Engineer: The target is glutathione transferase from Echinostomatoidea.

Target sequence: MDKQHFKLWYFQFRGRAEPIRLLLTCAGVKFEDYQFTMDQWPTIKPTLPGGRVPLLDVTGPDGKLRRYQESMAIARLLARQFKMMGETDEEYYLIERIIGECEDLYREVYTIFRTPQGEKEAKIKEFKENNGPTLLKLVSESLESSGGKHVAGNRITLGDLFLFTTLTHVMETVPGFLEQKFPKLHEFHKYLPTSCSRLSEYLKKRAKTPF

Starting minibinder: SKQAKLNAKYAEAIKKLMKSLDLDSTAQYAAEKALEAIKEGAPAEEIKELANLFAYVLRYGNSSSDDDFDFDPDKENSDFTEEQEEAIELLEEN

Co-folded model of the target and the binder:
């Protein structure tokens, strides 16, 4: 176990890789964070299984390479190995529930991010008036049912990390909205890094990216 | 100088494309990085790489996925005017 080498392949973005980076960071696991530029993709893509990223390469002490695909499958695998997927069936359920709710929210903000600049203001307005409040209310209620500081139990799990990254995207994509309309989610977002020094240090040093 | 003239051509082409295309956030980011490097007097090779990157994003950007970045090297965008195509080609050259 102590001789495993982890290499994470992704673009120079947070995106779908960030929950995986946060899991490894919070667990204190060293990994190679291989961030390539978009113009390197034609050379890299055909060498990868499925031709997609994030990809996690794990080389065991036996020297054998195992290649893992699909961002949330990777995240769940690691969370299980790091005991960050809940200690009970109920905690597991709470983690999976928040992940499902956040997946919908993530897609909404990613759609806005990908929208051309001239159309983006209209998309933001639509989000604020329709799906945004609906999804954020579900997420807020799910978090409050667990006491407001952790999605499940009293320690950081994948649920917390995926919620944190999703809320960061909401705050960046729709400035001021979360802070004004969902103050308890904003409090959670401020609180979580204070509960893990490795997370706090990572966030201070993390490069700024558009998404 | 010869390099300064080339950098000015890059900046002119990038600004022309930003004015004539409705860029998504990825393309906007690439354009801004290239212009910043030119303004700050970055090394010639860095400026060339950033100009090439912006052109690449314009040619191969694709939004077919709703939850991740998607660059399909087999699907080139071809909906550019002659003027836009000329500007992109300048960014792709030496």
């Amino acid at each position: 176990m102590d001789k495993q080498h982890f290499k994470l392949w992704y673009f120079q973005f947070r995106g779908r890789a960030e929950p995986i980076r946060l899991l490894l960071t919070c667990a204190g696991v060293k990994f190679e964070d291989y961030q390539f530029t978009m113009d390197q993709w034609p050379t890299i893509k055909p060498t990868l299984p499925g031709g997609r990223v994030p990809l996690l390469d794990v080389t065991g002490p036996d020297g054998k390479l195992r290649r893992y695909q699909e961002s949330m499958a990777i995240a769940r695998l690691l969370a299980r190995q790091f005991k960050m997927m809940g200690e009970t069936d109920e905690e597991y359920y709470l983690i999976e529930r928040i992940i499902g709710e956040c997946e919908d929210l993530y897609r909404e903000v990613y759609t806005i991010f990908r929208t051309p600049q001239g159309e983006k203001e209209a998309k933001i307005k639509e989000f604020k008036e329709n799906n945004g409040p609906t999804l954020l209310k579900l997420v807020s209620e799910s978090l409050e049912s667990s006491g407001g500081k952790h999605v499940a139990g009293n320690r950081i799990t994948l649920g917390d990390l995926f919620l944190f990254t999703t809320l960061t995207h909401v705050m960046e994509t729709v400035p001021g909205f979360l802070e004004q309309k969902f103050p308890k989610l904003h409090e959670f977002h401020k609180y979580l890094p204070t509960s893990c020094s490795r997370l706090s240090e990572y966030l201070k040093k993390r490069a700024k990216t558009p998404f | 100088s010869k390099q300064a003239k080339l950098n000015a051509k890059y900046a002119e082409a990038i600004k022309k494309l930003m004015k004539s295309l409705d860029l998504d956030s990825t393309a906007q980011y690439a354009a801004e990085k290239a212009l910043e490097a030119i303004k700050e007097g970055a090394p010639a090779e860095e400026i060339k790489e950033l100009a090439n990157l912006f052109a690449y994003v314009l040619r191969y950007g694709n939004s077919s996925s709703d939850d991740d970045f998607d660059f399909d090297p087999d699907k080139e965008n071809s909906d550019f005017t002659e003027e836009q195509e000329e500007a992109i080609e300048l960014l792709e050259e030496n």

Every structure and binding outcome here is a computational prediction, not an assay measurement.

Where does the binder mutation p.Ser25Ala belong: stronger binder, weaker binder, or no change?

Analyst: A much weaker binder, by prediction. Ser25, in the binder's second helix, rests against target Phe113 and hydrogen-bonds to its backbone and to target Lys120. Alanine lacks the hydroxyl, which may explain the loss, but the variant cannot be placed reliably. The starting design remains the current lead.

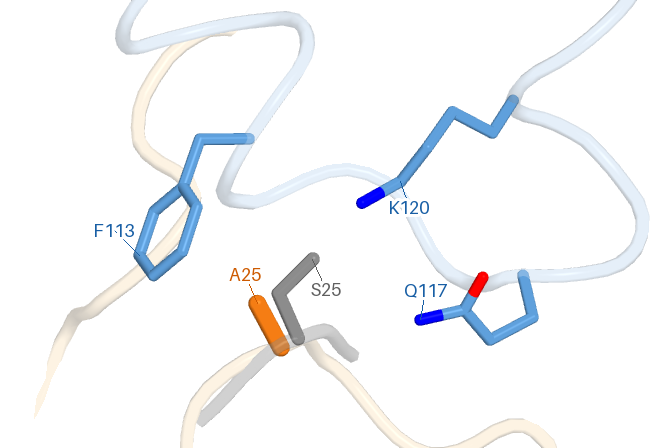
Binder mutation p.Ser25Ala on the earlier pose, with the old side chain gray, the new orange, and target Phe113, Gln117 and Lys120 blue. Dashes in these pictures mark polar contacts in a single prediction; the text follows the consensus of the predictions, so the two can differ.

Engineer: Any binding benefit from p.Asp22Met, p.Asp66Trp and p.Asp68Trp together?

Analyst: None; they are a large predicted liability. Binder Asp22 hydrogen-bonds to the backbone of target Gln117 and Gly118, and binder Asp68 to target Tyr10, while binder Asp66 only grazes the surface. Bulky hydrophobic replacements probably disrupt those polar loop contacts, though no dependable pose emerges.

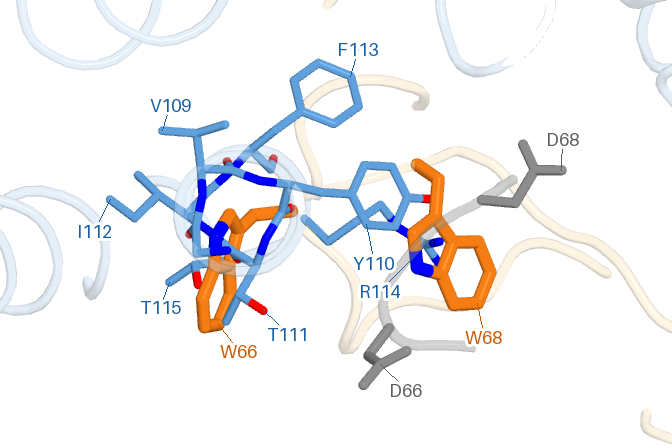
Mutations p.Asp68Trp and p.Asp66Trp on the earlier pose, near target Tyr110, Phe113 and Arg114.

Engineer: Would a variant with p.Asp22Glu, p.Ser25Tyr and p.Asp68Val bind less well than the current lead?

Analyst: Yes, it is predicted to bind less well. Three short hydrogen-bonding side chains become longer, bulkier or nonpolar. The new pose is uncertain, and their effects cannot be separated.

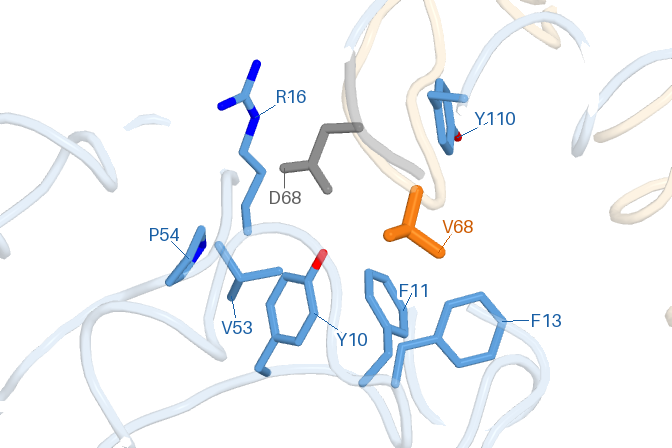
Mutation p.Asp68Val beside target Tyr10, Arg16 and Tyr110.

Engineer: Which binds more tightly, the p.Leu23Thr variant or the current lead?

Analyst: The current lead, by a wide computed margin. Binder Leu23 shares a backbone-to-backbone hydrogen bond with target Gln117. Threonine could make that too, and without a trustworthy pose the contacts leave the loss unexplained.

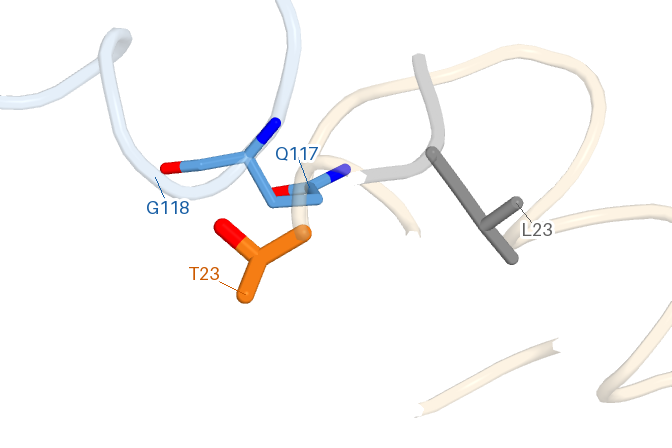
Mutation p.Leu23Thr on the earlier pose, near target Gln117 and Gly118.

Engineer: What's the binding outcome of p.Leu53Gln, p.Ser63Phe and p.Asp70Asn?

Analyst: A large predicted improvement. Two previously unengaged binder loop positions gain contacts: Phe63 lies against target Met38 and Arg114, bonding to the latter through its backbone, while Asn70 meets target Arg52 and hydrogen-bonds to the Val53 backbone. These gains plausibly outweigh binder Gln53 losing leucine's packing on target Met38 and Asp39. All three mutations carry forward.

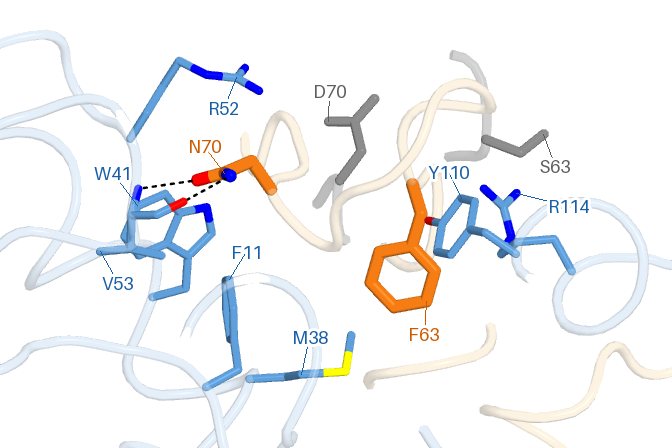
Mutations p.Asp70Asn and p.Ser63Phe with target Met38, Arg52, Val53 and Arg114.

Engineer: Sort p.Asp22Phe, p.Asp66Trp and p.Phe69Tyr as a set: stronger, weaker, or no change?

Analyst: Far weaker in the prediction, with no reliable pose. Binder Phe69 sits among target Phe11, Phe13, Tyr110, Phe113 and Phe211, an aromatic pocket where a hydroxyl may be costly to bury. Replacing either aspartate could also contribute.

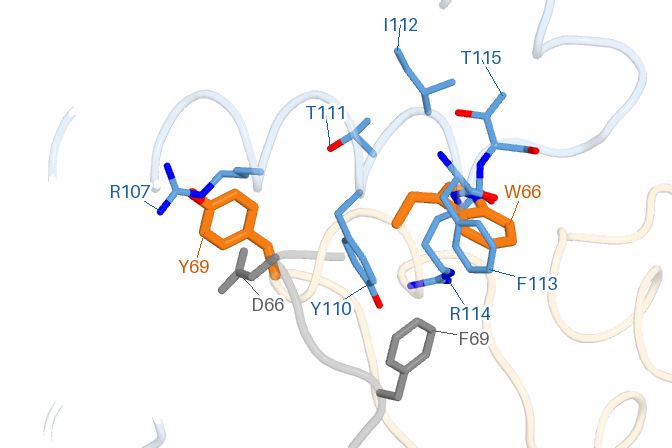
Mutations p.Phe69Tyr and p.Asp66Trp on the earlier pose, near target Arg107, Tyr110 and Phe113.

Engineer: Does binding benefit from p.Asp24Asn, p.Phe63Ser and p.Gln84Glu?

Analyst: No, the set is a predicted liability. Binder Asp24 and Phe63 both lean on target Arg114, whereas their replacements only brush it, the likeliest cause. Binder position 84 has no lasting contact either way.

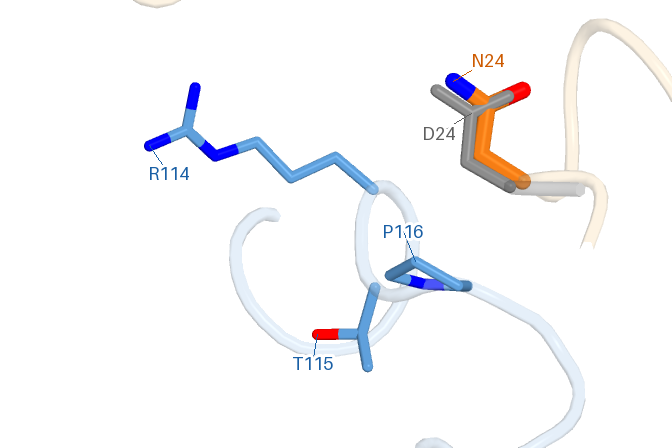
Mutation p.Asp24Asn beside target Arg114, Thr115 and Pro116.

Engineer: Would the p.Thr26Leu variant bind less well than the current lead?

Analyst: No, it is expected to bind far better. Thr26, in the binder's second helix, scarcely reaches target Phe13, Met38 and Phe113. Leucine settles against all three and Arg114, so its longer nonpolar side chain appears to fill a hydrophobic gap. This becomes the current lead.

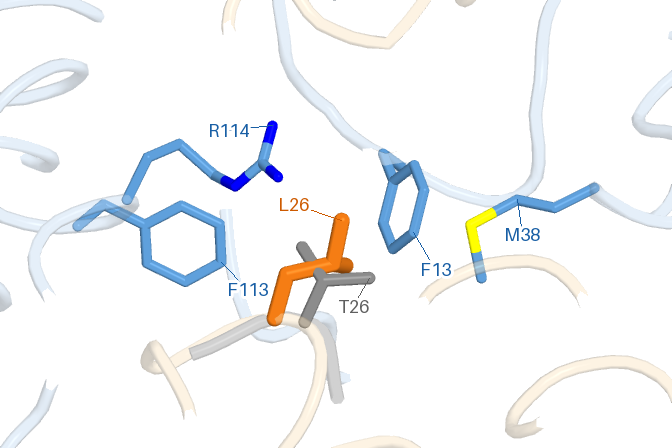
Mutation p.Thr26Leu among target Phe13, Met38, Phe113 and Arg114.

Engineer: Compare the current lead with a variant carrying p.Leu26Glu, p.Tyr56His and p.Asp68Tyr. Which binds more tightly?

Analyst: The current lead is predicted to, by far. Glutamate would put a charge in that hydrophobic gap. Binder Tyr56's packing on target Met38, Asp39 and Pro42 is also at risk, as are binder Asp68's hydrogen bonds to target Tyr10 and Arg16. With the new pose unsettled, these remain inferences.

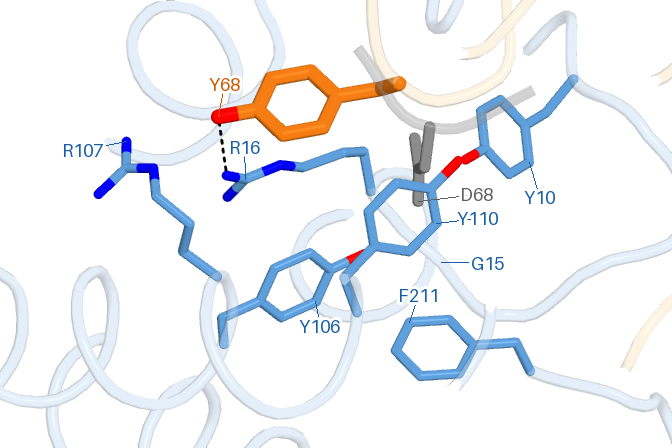
Mutation p.Asp68Tyr near target Tyr10, Arg16 and Tyr110.

Engineer: What does p.Asp24Asn alone do to binding?

Analyst: It brings a large predicted reduction. Binder Asp24 forms a salt bridge with target Arg114 and contacts Thr115; asparagine keeps only packing against Arg114. The two side chains are similar in size, so the negative charge seems to be what matters.

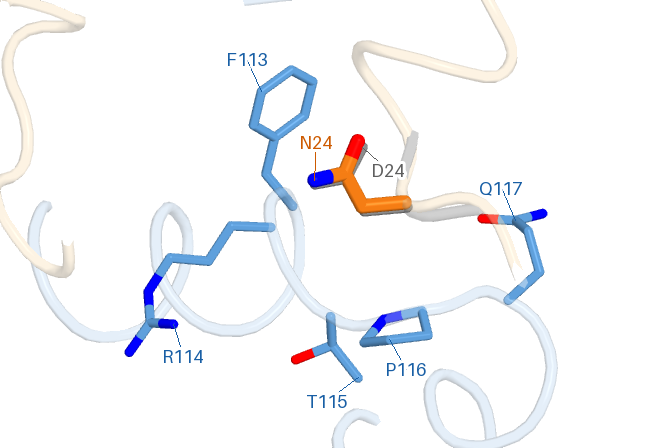
Mutation p.Asp24Asn with target Phe113, Arg114 and Thr115.

Engineer: Stronger, weaker, or no change for p.Tyr29Trp, p.Asp67Trp and p.Asn70Tyr?

Analyst: Weaker, as modelled. Binder Trp29 keeps target Pro210 and adds Phe13, and binder Trp67 gains target Tyr106 and Arg107. However, binder Tyr70 loses the hydrogen bond to target Val53 and only skims Arg52. The extra aromatic packing may not repay that loss.

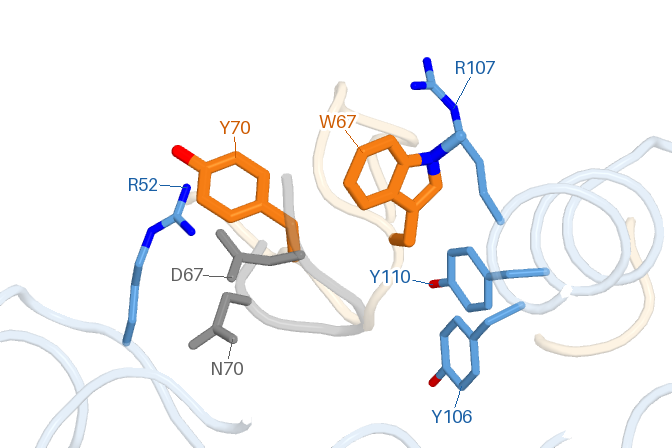
Mutations p.Asp67Trp and p.Asn70Tyr near target Arg52, Tyr106 and Arg107, with the old binder laid onto the new pose.

Engineer: Any binding benefit from p.Tyr56Phe?

Analyst: No predicted benefit, and no harm. In the binder's third helix, either ring covers target Met38, Asp39 and Pro42, and phenylalanine adds Trp41. The hydroxyl looks dispensable, but the current lead stays.

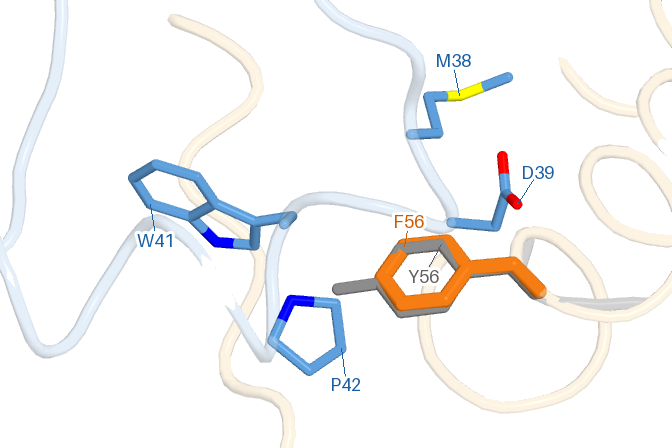
Mutation p.Tyr56Phe against target Met38, Asp39, Trp41 and Pro42.

Engineer: Would combining p.Glu49Ser, p.Tyr56Phe and p.Pro73Ile weaken binding?

Analyst: No, predicted binding is better. Binder Ser49 removes a negative charge near target Asp39, possibly easing repulsion. Binder Phe56 again reaches target Trp41, and binder Ile73 keeps proline's contacts with target Pro42 and Lys45. Since p.Tyr56Phe alone is neutral, the gain presumably needs at least one of the others. All three enter the current lead.

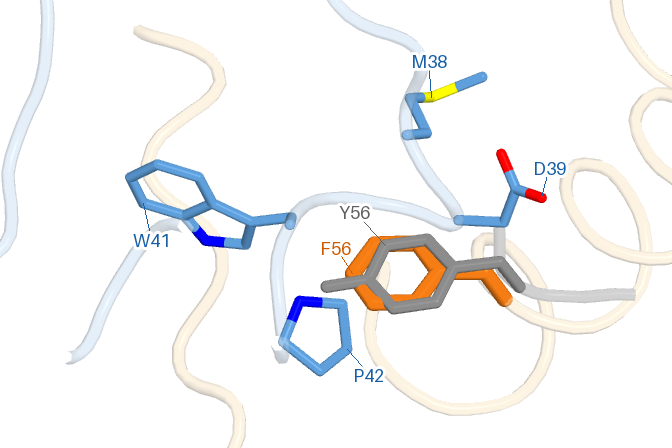
Mutation p.Tyr56Phe beside target Met38, Asp39, Trp41 and Pro42.

Engineer: Which binds more tightly, the current lead or a variant with p.Lys39Glu, p.Asn62Ser and p.Ile73Leu?

Analyst: Neither; the predictions look equivalent, so nothing carries forward. Binder positions 39 and 62 make little or no contact before or after. Binder Leu73 retains target Pro42 and Lys45 and adds Trp41, suggesting either aliphatic side chain fits.

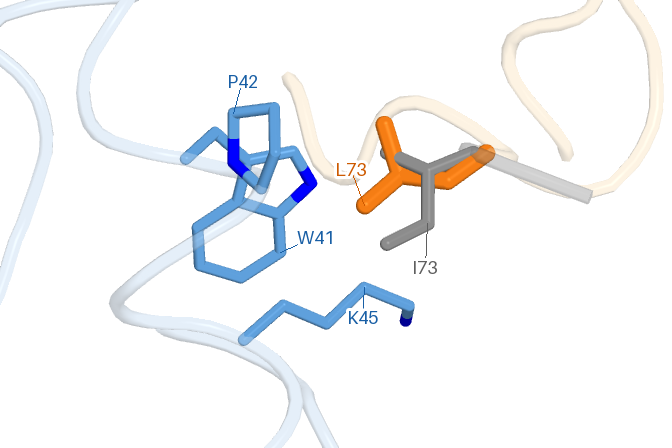
Mutation p.Ile73Leu with target Trp41, Pro42 and Lys45.

Engineer: What's the binding outcome of p.Asn62Tyr, p.Asp67Leu and p.Asp68Tyr?

Analyst: A predicted reduction. In the current lead, binder Asp67 forms salt bridges with target Arg16 and Arg107; leucine holds no stable contact. Binder Tyr68 gains packing but loses a backbone hydrogen bond to target Tyr110, and binder position 62 stays peripheral. Removing two acids beside those arginines is probably the cost.

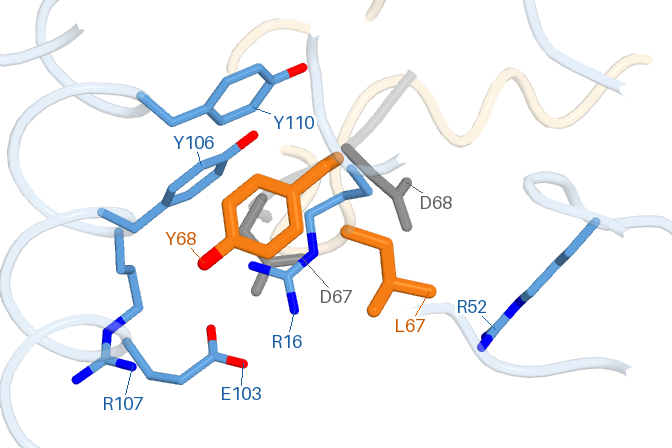
Mutations p.Asp68Tyr and p.Asp67Leu near target Arg16, Arg107 and Tyr110.

Engineer: Which bin takes p.Ser25Ile, p.Gln53Thr and p.Asp68Trp: stronger, weaker, or no change?

Analyst: Weaker, by a large predicted margin. Binder Ile25 still touches target Phe113 but loses the hydrogen bonds to it and Lys120. Binder Trp68 packs more widely but drops the bond to target Tyr110. Those losses seem to outweigh a new hydrogen bond from binder Thr53 to target Asp39.

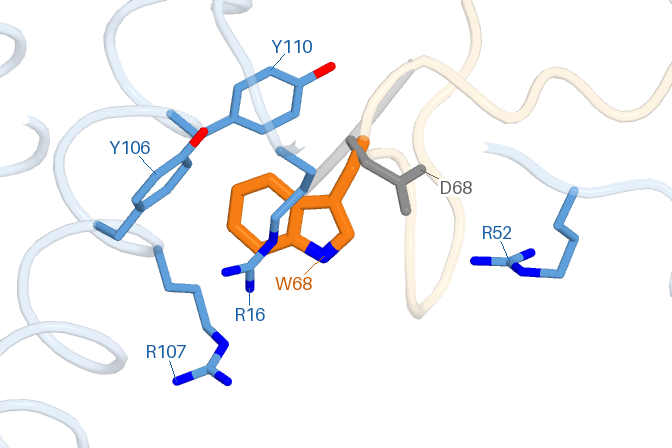
Mutation p.Asp68Trp among target Arg16, Tyr106, Arg107 and Tyr110.

Engineer: Is there a binding benefit from p.Asp24Gln, p.Gln28Thr and p.Asn70Asp?

Analyst: None; computed binding is weaker. Binder Gln24 cannot keep the salt bridge with target Arg114. Binder Asp70 gains one with target Arg52 but gives up the hydrogen bond to Val53. Binder position 28 has no steady contact in either design, so the other two mutations are likelier causes.

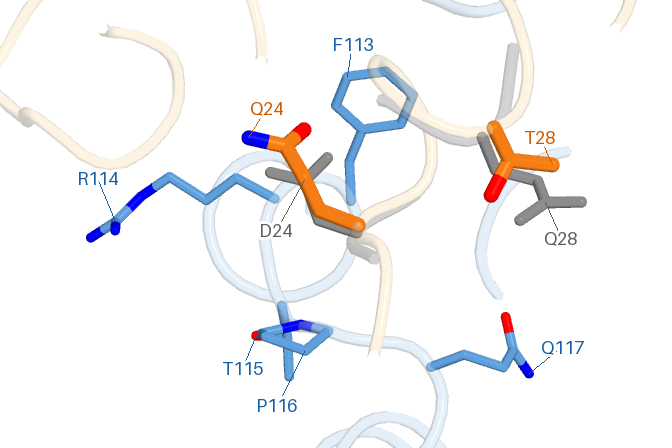
Mutations p.Asp24Gln and p.Gln28Thr near target Arg114, Thr115 and Gln117.

Engineer: Would a variant with p.Ala30Phe, p.Ser64Asp and p.Ile73Leu bind less well than the current lead?

Analyst: No, it is expected to bind about as well. Binder Phe30 gains packing on target Phe13 and Met38, and binder Leu73 on target Trp41, while binder Asp64 loses serine's hydrogen bond to target Arg114. These may cancel out, and the current lead stays.

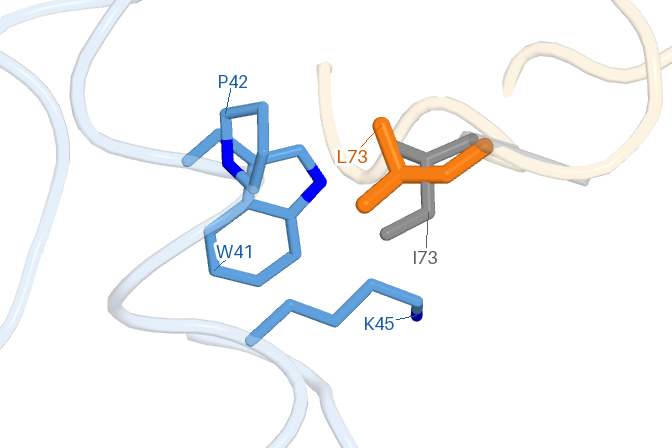
Mutation p.Ile73Leu beside target Trp41, Pro42 and Lys45.

Engineer: Which design is best overall?

Analyst: The one carrying p.Thr26Leu, p.Glu49Ser, p.Leu53Gln, p.Tyr56Phe, p.Ser63Phe, p.Asp70Asn and p.Pro73Ile. It is predicted to bind far better than the start, with a confidently modelled interface.

Its sequence: SKQAKLNAKYAEAIKKLMKSLDLDSLAQYAAEKALEAIKEGAPAEEIKSLANQFAFVLRYGNFSSDDDFNFDIDKENSDFTEEQEEAIELLEEN

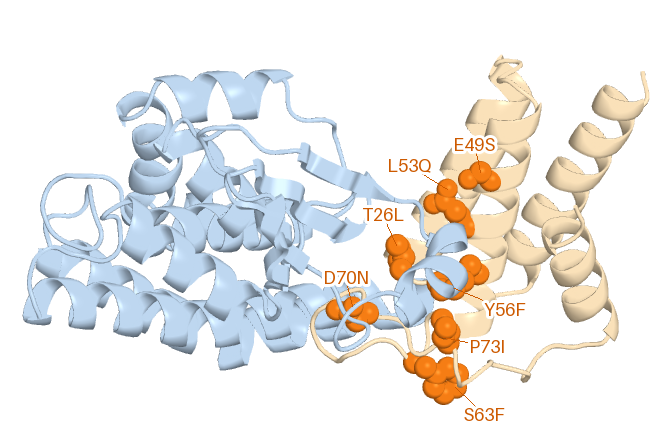
The whole final complex, with the target pale blue, the binder pale orange, and side chains that differ from the start as orange spheres.

Engineer: What does this target want from a binder?

Analyst: The predictions favor a hydrophobic center: binder Leu26 against target Phe13, Met38 and Phe113, and binder Phe69 in the aromatic pocket. Binder Phe71, a phenylalanine or tyrosine at 56, and isoleucine or leucine at 73 cover the target helix from Met38 to Lys45.

Around that center, they favor short polar side chains. Binder Asp24 pairs with target Arg114, and binder Ser25 bonds to target Phe113 and Lys120. Grouped mutations, which are weaker evidence, support binder Asp22 against the target backbone, binder Asp67 and Asp68 near target Arg16, and binder Asn70 at target Val53. They also suggest a neutral binder residue at 49. Binder Phe63 arrives in a favorable group but holds no steady contact in the final model, so its role is uncertain.

The predictions argue against neutralizing binder Asp24, replacing Ser25, putting threonine at 23, or trading the loop aspartates for bulky side chains. Extra packing looks most useful where it fills a nonpolar gap and leaves the salt bridges intact.